The target was protein S100-Z-like from Pseudophryne corroboree: MPTQLETALEEMIAVFYEFSKQEGNQNLLTKGELQKLLQEELKLPEWTQKDPSYVDIILKTVDENKDGQVSFEEYAKLVSRLIQSYHDFNQ

The starting binder was a 122-residue nanobody: QVQLVESGGGSVQAGGSLRLSCAASGSISKFLFMGWYRQAPGKQRELVAAILRNTFIYYADFVKGRFTISRDNAKNTVYLQMNSLKPEDTAVYYCKADLNPRYSDEDEYDYWGQGTQVTVSS

In silico complex, binder last:
Amino acid sequence: MPTQLETALEEMIAVFYEFSKQEGNQNLLTKGELQKLLQEELKLPEWTQKDPSYVDIILKTVDENKDGQVSFEEYAKLVSRLIQSYHDFNQ
Amino acid sequence: QVQLVESGGGSVQAGGSLRLSCAASGSISKFLFMGWYRQAPGKQRELVAAILRNTFIYYADFVKGRFTISRDNAKNTVYLQMNSLKPEDTAVYYCKADLNPRYSDEDEYDYWGQGTQVTVSS
């Protein structure tokens, strides 16, 4: 049986592919897929209504090759930054 | 209610520097978003720089490395360091902050400062 940490890691991976396989290249998140992921998994609906939207800000920050899509490696870096952000906000 | 007070605006010659400050009346750790907007006469207000969730730092393309946004939690203050200023940077600069919705006992979630004038002469 997986440990608590192993389960959390497996779920984070599964979330990426749940959204990335909806359109286009199934190994990359489009901007629209990233927006859905953030809205559905992190409950951030108010953030996407700004101009520029918070999703646009996040995408610009993590999309290292500037192709408008997010690889799993970039998603993992995003998750790491979100963990730190949630830790800081809970303090 | 949260209040934002901007300072540091003024007149400077092209190539000069200014440092804008935005002091908050409460802990800035409660804000999901803190940012600087600017509005020149006859133009729409536009986002210049922002910090989202303490980790995502945004700069508009026109900044081109000349400006730096930062925060000082001990002083509850956000700064915009503006270097290599151009006449095109002349505008009123506004600080904006959006509260984390988990502090939803507030009547409003986003707050604006009063604005500070920046004038860059050629």

The site was a largely helical surface, with target Y54, I57, I58, L78, L82 and F89 offering hydrophobic contacts and K60, R81 and D88 adding charge. The nanobody engaged it mainly through CDR2. Numbering here is sequential along each chain and follows no antibody scheme. All structures and binding effects were computed, and none was tested at the bench. Each variant was built on the best design so far, called the parent.

The first variant combined L32I, T55V and Y58D. Binder L32 had rested on target F89, T55 had a backbone hydrogen bond to target R81, and Y58 lay against target P52, I57 and K60. With these substitutions, predicted binding rose, and the variant became the parent. I32 now met target P45 and Y54, V55 lay along R81, Q84 and S85, and D58 kept the I57 contact while forming a salt bridge with K60. Binder N54 also gained a hydrogen bond to target D88. Pairing an acid with the lysine plausibly helped, though its share could not be separated.

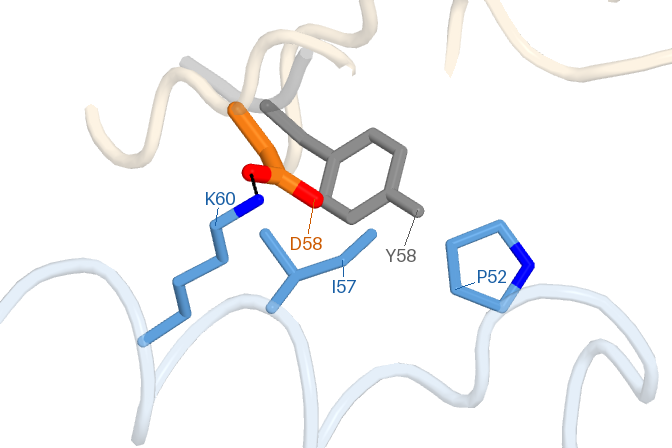
Y58D beside target P52, I57 and K60, with the old side chain in gray, the new one in orange and target residues in blue. Here and below, any dashes link polar atoms that lie close in one sampled model; the text counts only contacts that most of the models share.

Next came L52V, F56D and N100W. Binder L52 had touched target Y54, I57 and I58, F56 sat among I58, T61, L78, R81 and L82, and N100 grazed W47 and F89. Introducing these sharply decreased predicted affinity. No reliable binding pose emerged, so new contacts could not be read. Putting a carboxylate into the mostly greasy pocket around F56 was a likely cost.

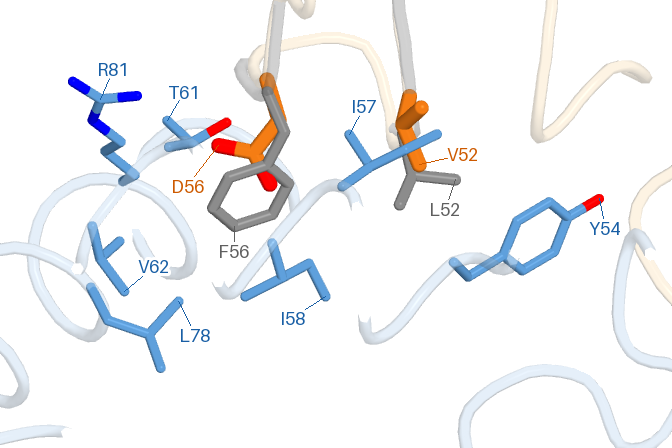
F56D and L52V, overlaid on the parent's pose, near target Y54, I57, I58 and L78.

R53K and I57T both changed CDR2. Binder R53 had hydrogen-bonded to target S85 through backbone and side chain, while binder I57 only brushed target T61. The modelled association was about as strong as the parent's, and the parent stayed. K53 kept the backbone bond but lost the side-chain one, and T57 gained a backbone bond to target T61. Either these changes offset each other or neither mattered much.

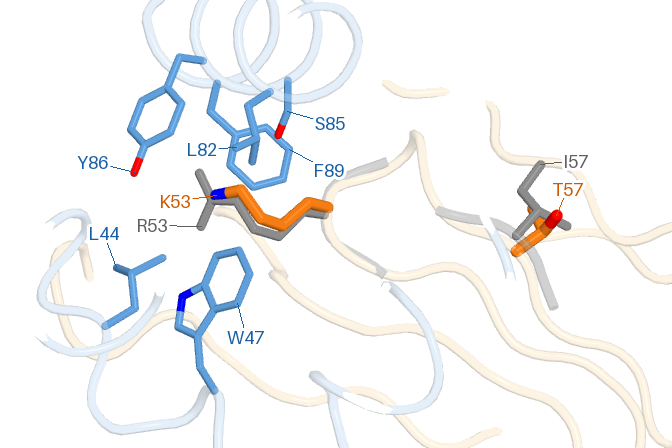
The R53K and I57T variant, with target L44, W47, L82, S85, Y86 and F89.

F33L, L52Q and N100S were tried together. Binder F33 and L52 had shared target Y54 and I57, with N100 at the fringe of the interface. This variant was dropped, as it was predicted to bind far worse. It found no dependable placement on the target. A smaller residue at 33 and a polar amide at 52 probably covered that hydrophobic patch poorly.

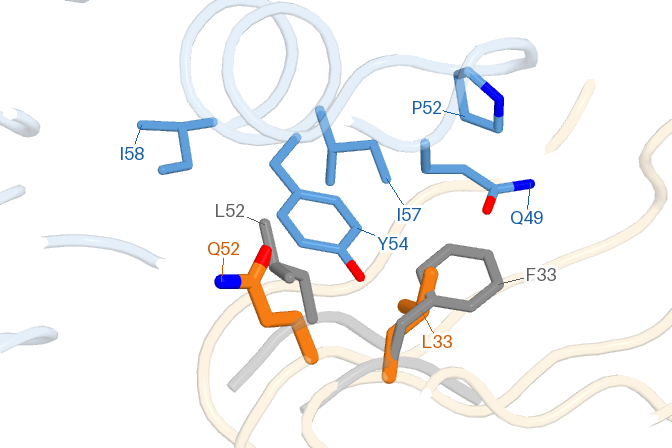
L52Q and F33L, overlaid on the parent's pose, near target P52, Y54, I57 and I58.

I32Y, L52A and Y109E spanned all three CDRs. Binder I32 had contacted target P45 and Y54, L52 the patch around I58, and Y109 the ring of W47. The computed consequence was greatly weakened binding, with the pose unresolved. Alanine would have removed most of the leucine's packing, although a bulkier residue at 32 or a charge beside the tryptophan could also have hurt.

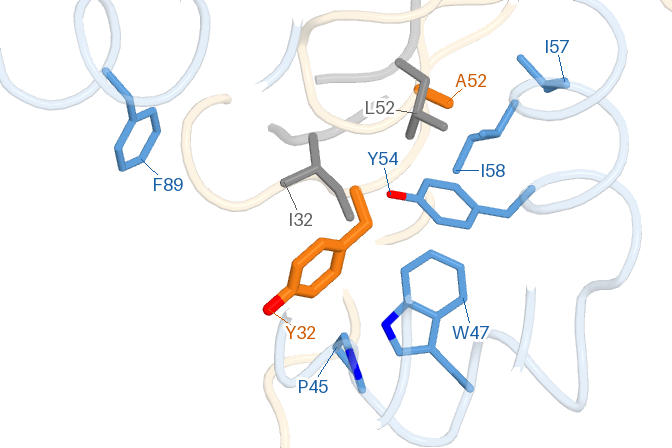
I32Y and L52A with target P45, W47, Y54, I57, I58 and F89.

V55Q and P101F replaced a valine lying along target R81, Q84 and S85 and a proline against target P45 and W47. Given this pair, predicted binding stayed level, and neither was kept. Q55 reached the same neighbors as valine, while F101 retained only P45. Elsewhere, binder F33, R53 and K96 gained contacts and N54 lost its bond to target D88. Position 55 seemed able to take a neutral polar side chain, in keeping with its polar surroundings.

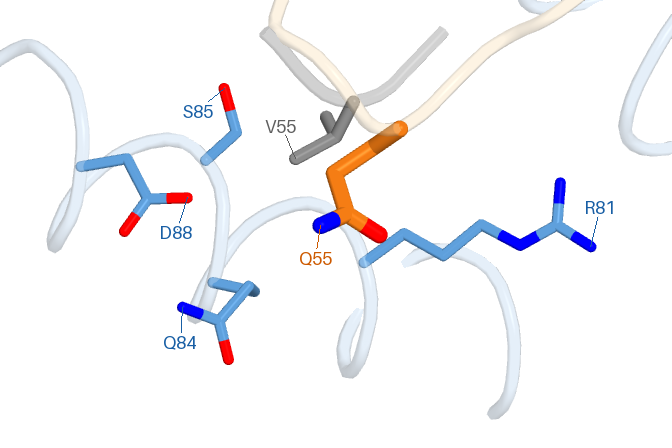
V55Q with target R81, Q84, S85 and D88.

N54D, Y59L and D98N all altered hydrogen-bonding residues. Binder N54 had bonded to target D88, the Y59 backbone to K60, and D98 to Y54 while also touching W47. These substitutions greatly decreased the expected affinity, and no trustworthy complex formed. An aspartate at 54 would have faced the like charge of target D88, making repulsion a reasonable suspect. Neutralizing D98 may also have weakened its bond to the tyrosine.

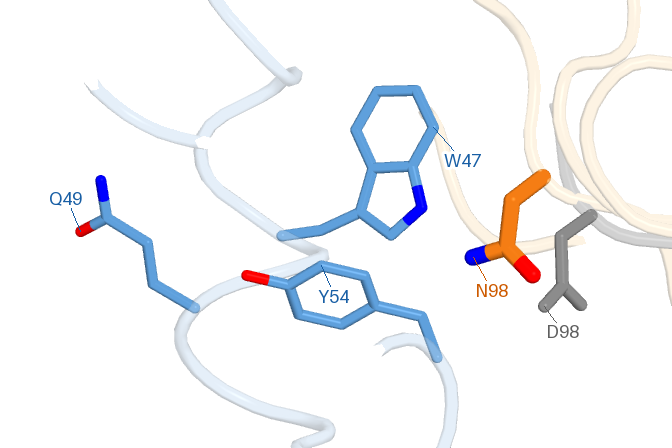
D98N with target W47, Q49 and Y54.

Another variant carried I32S, F33S and R53H. Binder I32 and F33 had together covered target P45, Y54 and I57, and R53 had bonded to S85. The predicted interaction was much weaker than in the parent, and its geometry was uncertain. Small, polar serines likely stripped CDR1 of useful hydrophobic surface, with the histidine's part unknown.

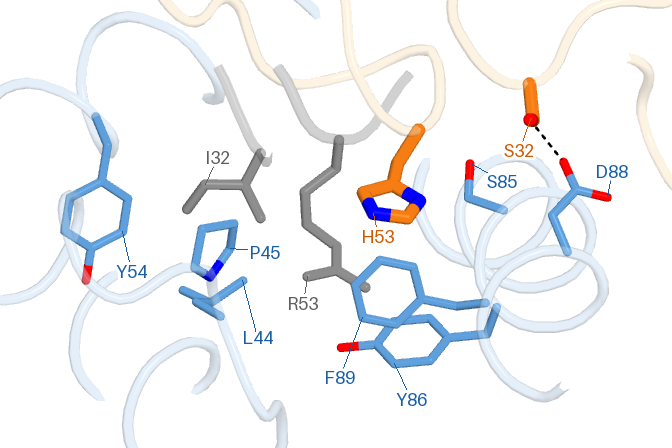
R53H and I32S near target P45, Y54, S85 and F89.

I32V and L52W trimmed the binder residue on target P45 and Y54 and enlarged the one on target Y54, I57 and I58. This was one to discard, with far poorer modelled binding and no settled pose. Since valine is only a carbon short of isoleucine, crowding by the tryptophan seemed the likelier cause. Being hydrophobic was apparently not enough at 52.

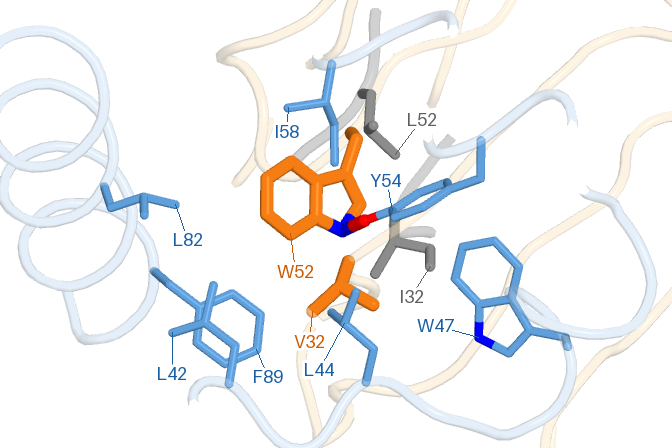
L52W and I32V near target L44, W47, Y54, I58 and L82.

L52Y and F56H changed the CDR2 residues that met at target I58 and between them reached Y54, L78 and L82. The predicted result was severely weakened binding. The binder could not be placed with confidence. Tyrosine added bulk and histidine added polarity where leucine and phenylalanine had presumably fitted the nonpolar surface well.

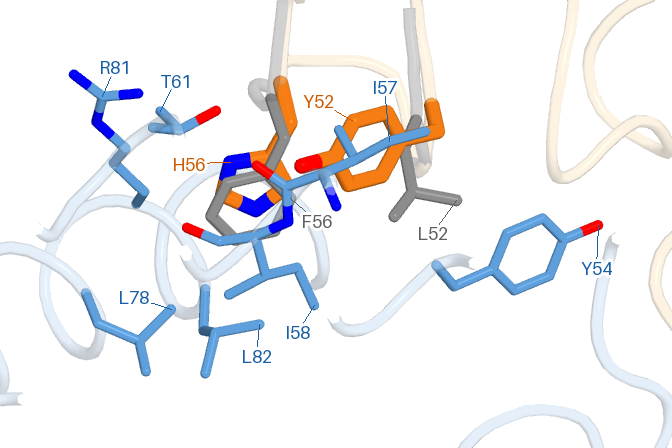
F56H and L52Y, overlaid on the parent's pose, near target Y54, I58, L78 and L82.

I57V, D98S and Y109W followed. Binder I57 had skimmed target T61, D98 had bonded to target Y54, and both D98 and Y109 leaned on W47. With this set, computed binding dropped steeply, leaving no pose worth interpreting. D98 had now been replaced in two poor variants, which hinted that its carboxylate mattered, though neither tested it alone.

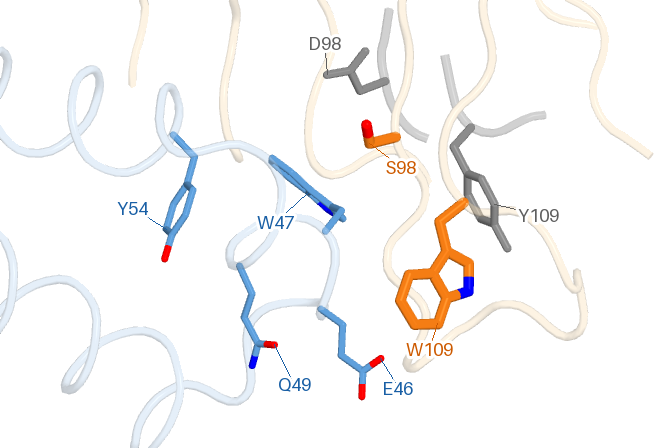
D98S and Y109W with target E46, W47, Q49 and Y54.

L52W appeared again, now with Y59W and L99V. In the parent, L52 sat on target Y54, I57 and I58, Y59 bonded to K60 through its backbone, and L99 hardly reached W47. Introducing the three cut predicted affinity heavily, and no clear docking arrangement resulted. Its recurrence with different partners strengthened the suspicion that tryptophan was too large for position 52.

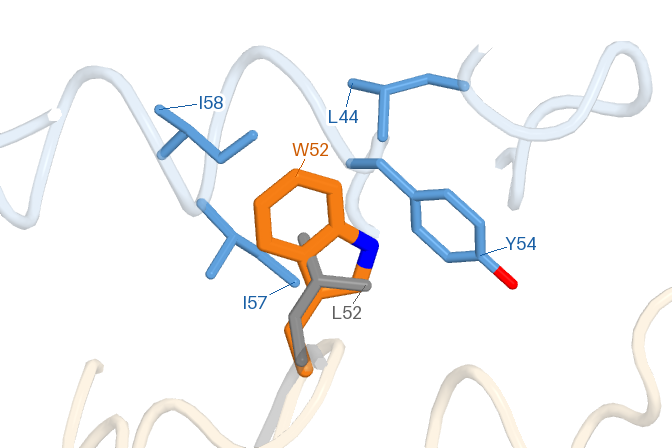
L52W, overlaid on the parent's pose, with target L44, Y54, I57 and I58.

Then came I32Y, V55D and N100I. Binder I32 had touched target P45 and Y54, V55 the helix at R81, Q84 and S85, and N100, faintly, W47 and F89. The modelled hold on the target was far weaker than the parent's. Without a credible pose, contacts could not explain why. Tyrosine may have been too bulky at 32, or aspartate costly to desolvate at 55.

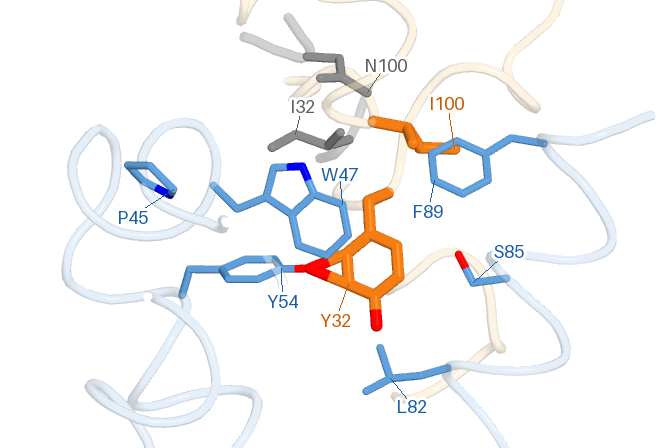
I32Y and N100I near target P45, W47, Y54 and F89.

R53M, N54R and D110H redistributed charge. Binder R53 had bonded to target S85, N54 had bonded to D88 and touched F89, and D110 had no stable partner in this parent. The variant was a keeper, predicted to bind better, and became the parent. M53 preserved the backbone bond to target S85 and nestled against L44 and L82. R54 lay on target D88 and F89, bonding to the D88 backbone, and binder Y103 gained contact with F89. Methionine plausibly suited the leucines better than arginine had, while the positive charge now sat beside an acid. No substitution could be credited alone.

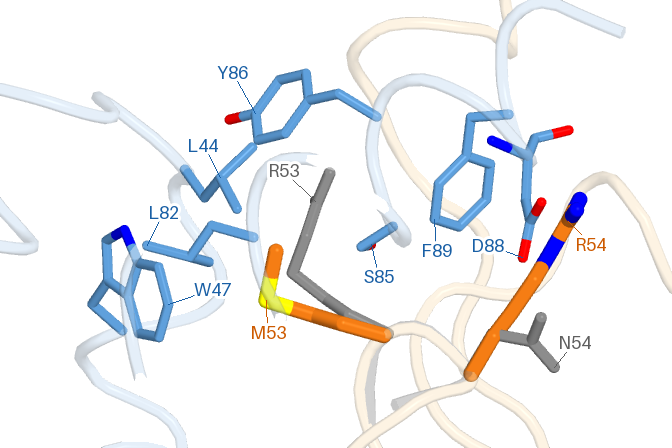
R53M and N54R near target L44, L82, S85, D88 and F89.

K30S and Y109W were made on that background, where binder K30 just grazed target F89 and Y109 no longer held a steady contact. The predicted consequence was strengthened binding, and both were carried forward. S30 made no lasting contact, and W109 only brushed target Q49 and Y54. Elsewhere, binder I32 gained packing with target P45 and F89, and F33 with P52, while binder Y37, L47 and M53 lost contacts. The substituted residues' own contacts did not explain the gain, which may have been indirect. Y109W thus looked less likely to have caused the earlier loss alongside I57V and D98S.

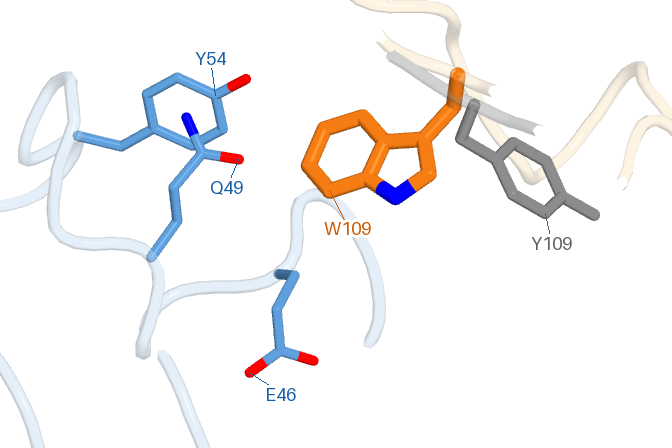
Y109W with target E46, Q49 and Y54.

F33W, R54N and I57P came next. Binder F33 had covered target P52, Y54 and I57, R54 by now formed a salt bridge with D88, and binder I57 lightly touched target T61. Given these substitutions, predicted binding fell. The pose shifted, with W33 against target K50 and Y54, N54 hydrogen-bonded to D88, and P57 out of steady contact. Binder M53 also lost target P45 and W47. The larger ring, the missing R54 charge or proline's backbone constraint could each have contributed.

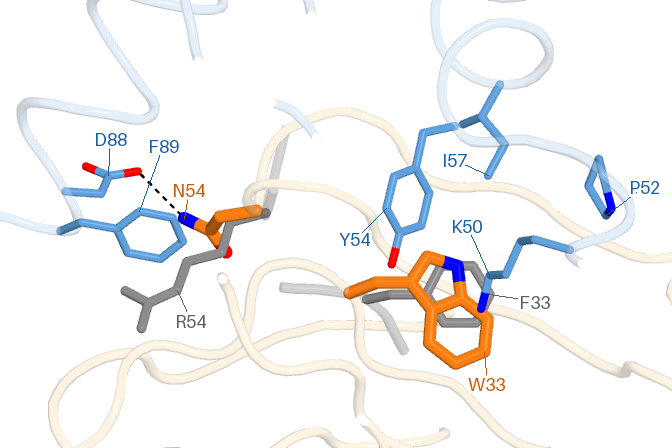
F33W and R54N with target K50, P52, Y54, I57, D88 and F89.

S29N, F31Y and P101L lay at the rim, where binder S29 and F31 had skimmed target F89 and P101 had skimmed L44. Introducing them decreased computed affinity by a wide margin. N29 and Y31 remained marginal, L101 reached target E46, and binder W109 met K50. Binder I32 and M53 both lost target P45, and M53 lost Y86 too. Removing the proline may have reshaped CDR3 and disturbed that packing, though the contacts only partly accounted for so large a loss.

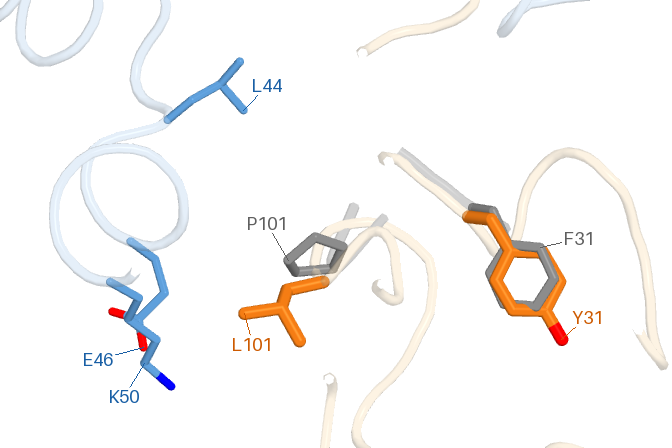
P101L and F31Y with target L44, E46 and K50.

I32L and P101T restored the starting leucine where isoleucine had touched target P45 and F89, and replaced the proline near L44. The predicted interaction was weaker than in the parent. The binder shifted, putting L32 on target P45 and W47, with T101 only glancing off both. CDR3 gained other contacts with that loop, but binder M53 lost P45 and W47, and F33 lost P52. The new contacts apparently did not repay those displaced.

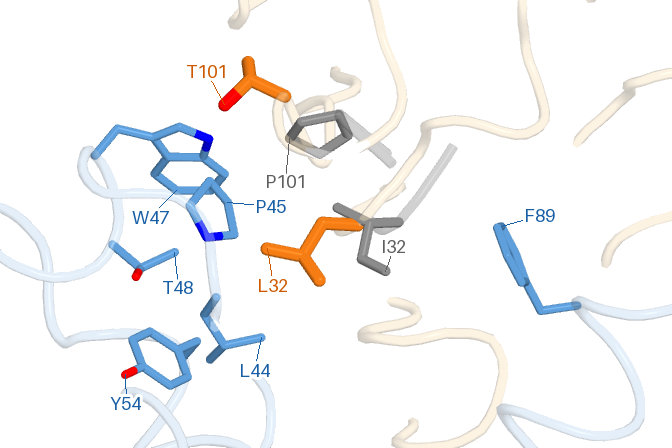
I32L and P101T near target L44, P45, W47 and F89.

The best design overall was therefore the parent carrying K30S, L32I, R53M, N54R, T55V, Y58D, Y109W and D110H. It was predicted to bind far better than the start, with moderate confidence in the modelled interface.

Its sequence was: QVQLVESGGGSVQAGGSLRLSCAASGSISSFIFMGWYRQAPGKQRELVAAILMRVFIDYADFVKGRFTISRDNAKNTVYLQMNSLKPEDTAVYYCKADLNPRYSDEDEWHYWGQGTQVTVSS

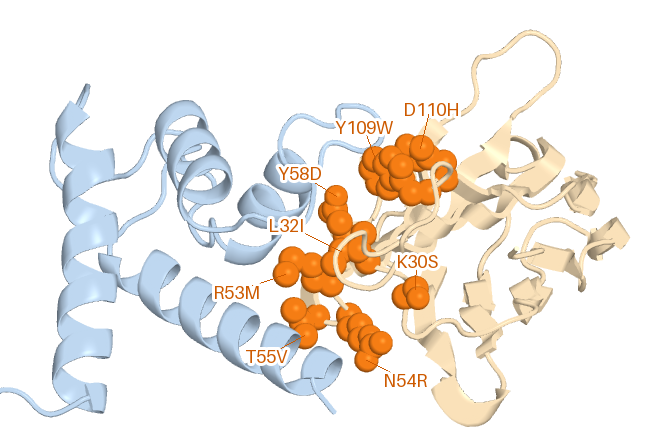
The final complex, with the target in pale blue, the binder in pale orange and side chains that differ from the start as orange spheres.

For this target, the predictions favored a closely fitted hydrophobic center: binder F33 and L52 over target Y54 and I57, and F56 among target I58, L78 and L82. Beside it they favored isoleucine at 32 and a flexible, nonpolar methionine at 53, both reaching target P45, with the backbone at 53 bonded to S85. Around that center they favored complementary charge, with binder D58 and D61 facing target K60 and binder R54 and R71 facing target D88, along with D98 hydrogen-bonded to target Y54. Position 55 appeared to tolerate either valine or glutamine.

The predictions disfavored every variant that replaced binder L52, whether with something smaller, larger or more polar. They also went against variants that put polar residues at 56, placed an acid facing target D88, replaced binder I32, F33 or D98, or pulled M53 away from target P45. Because substitutions always came in groups, these preferences were inferred from patterns across variants and not established one residue at a time.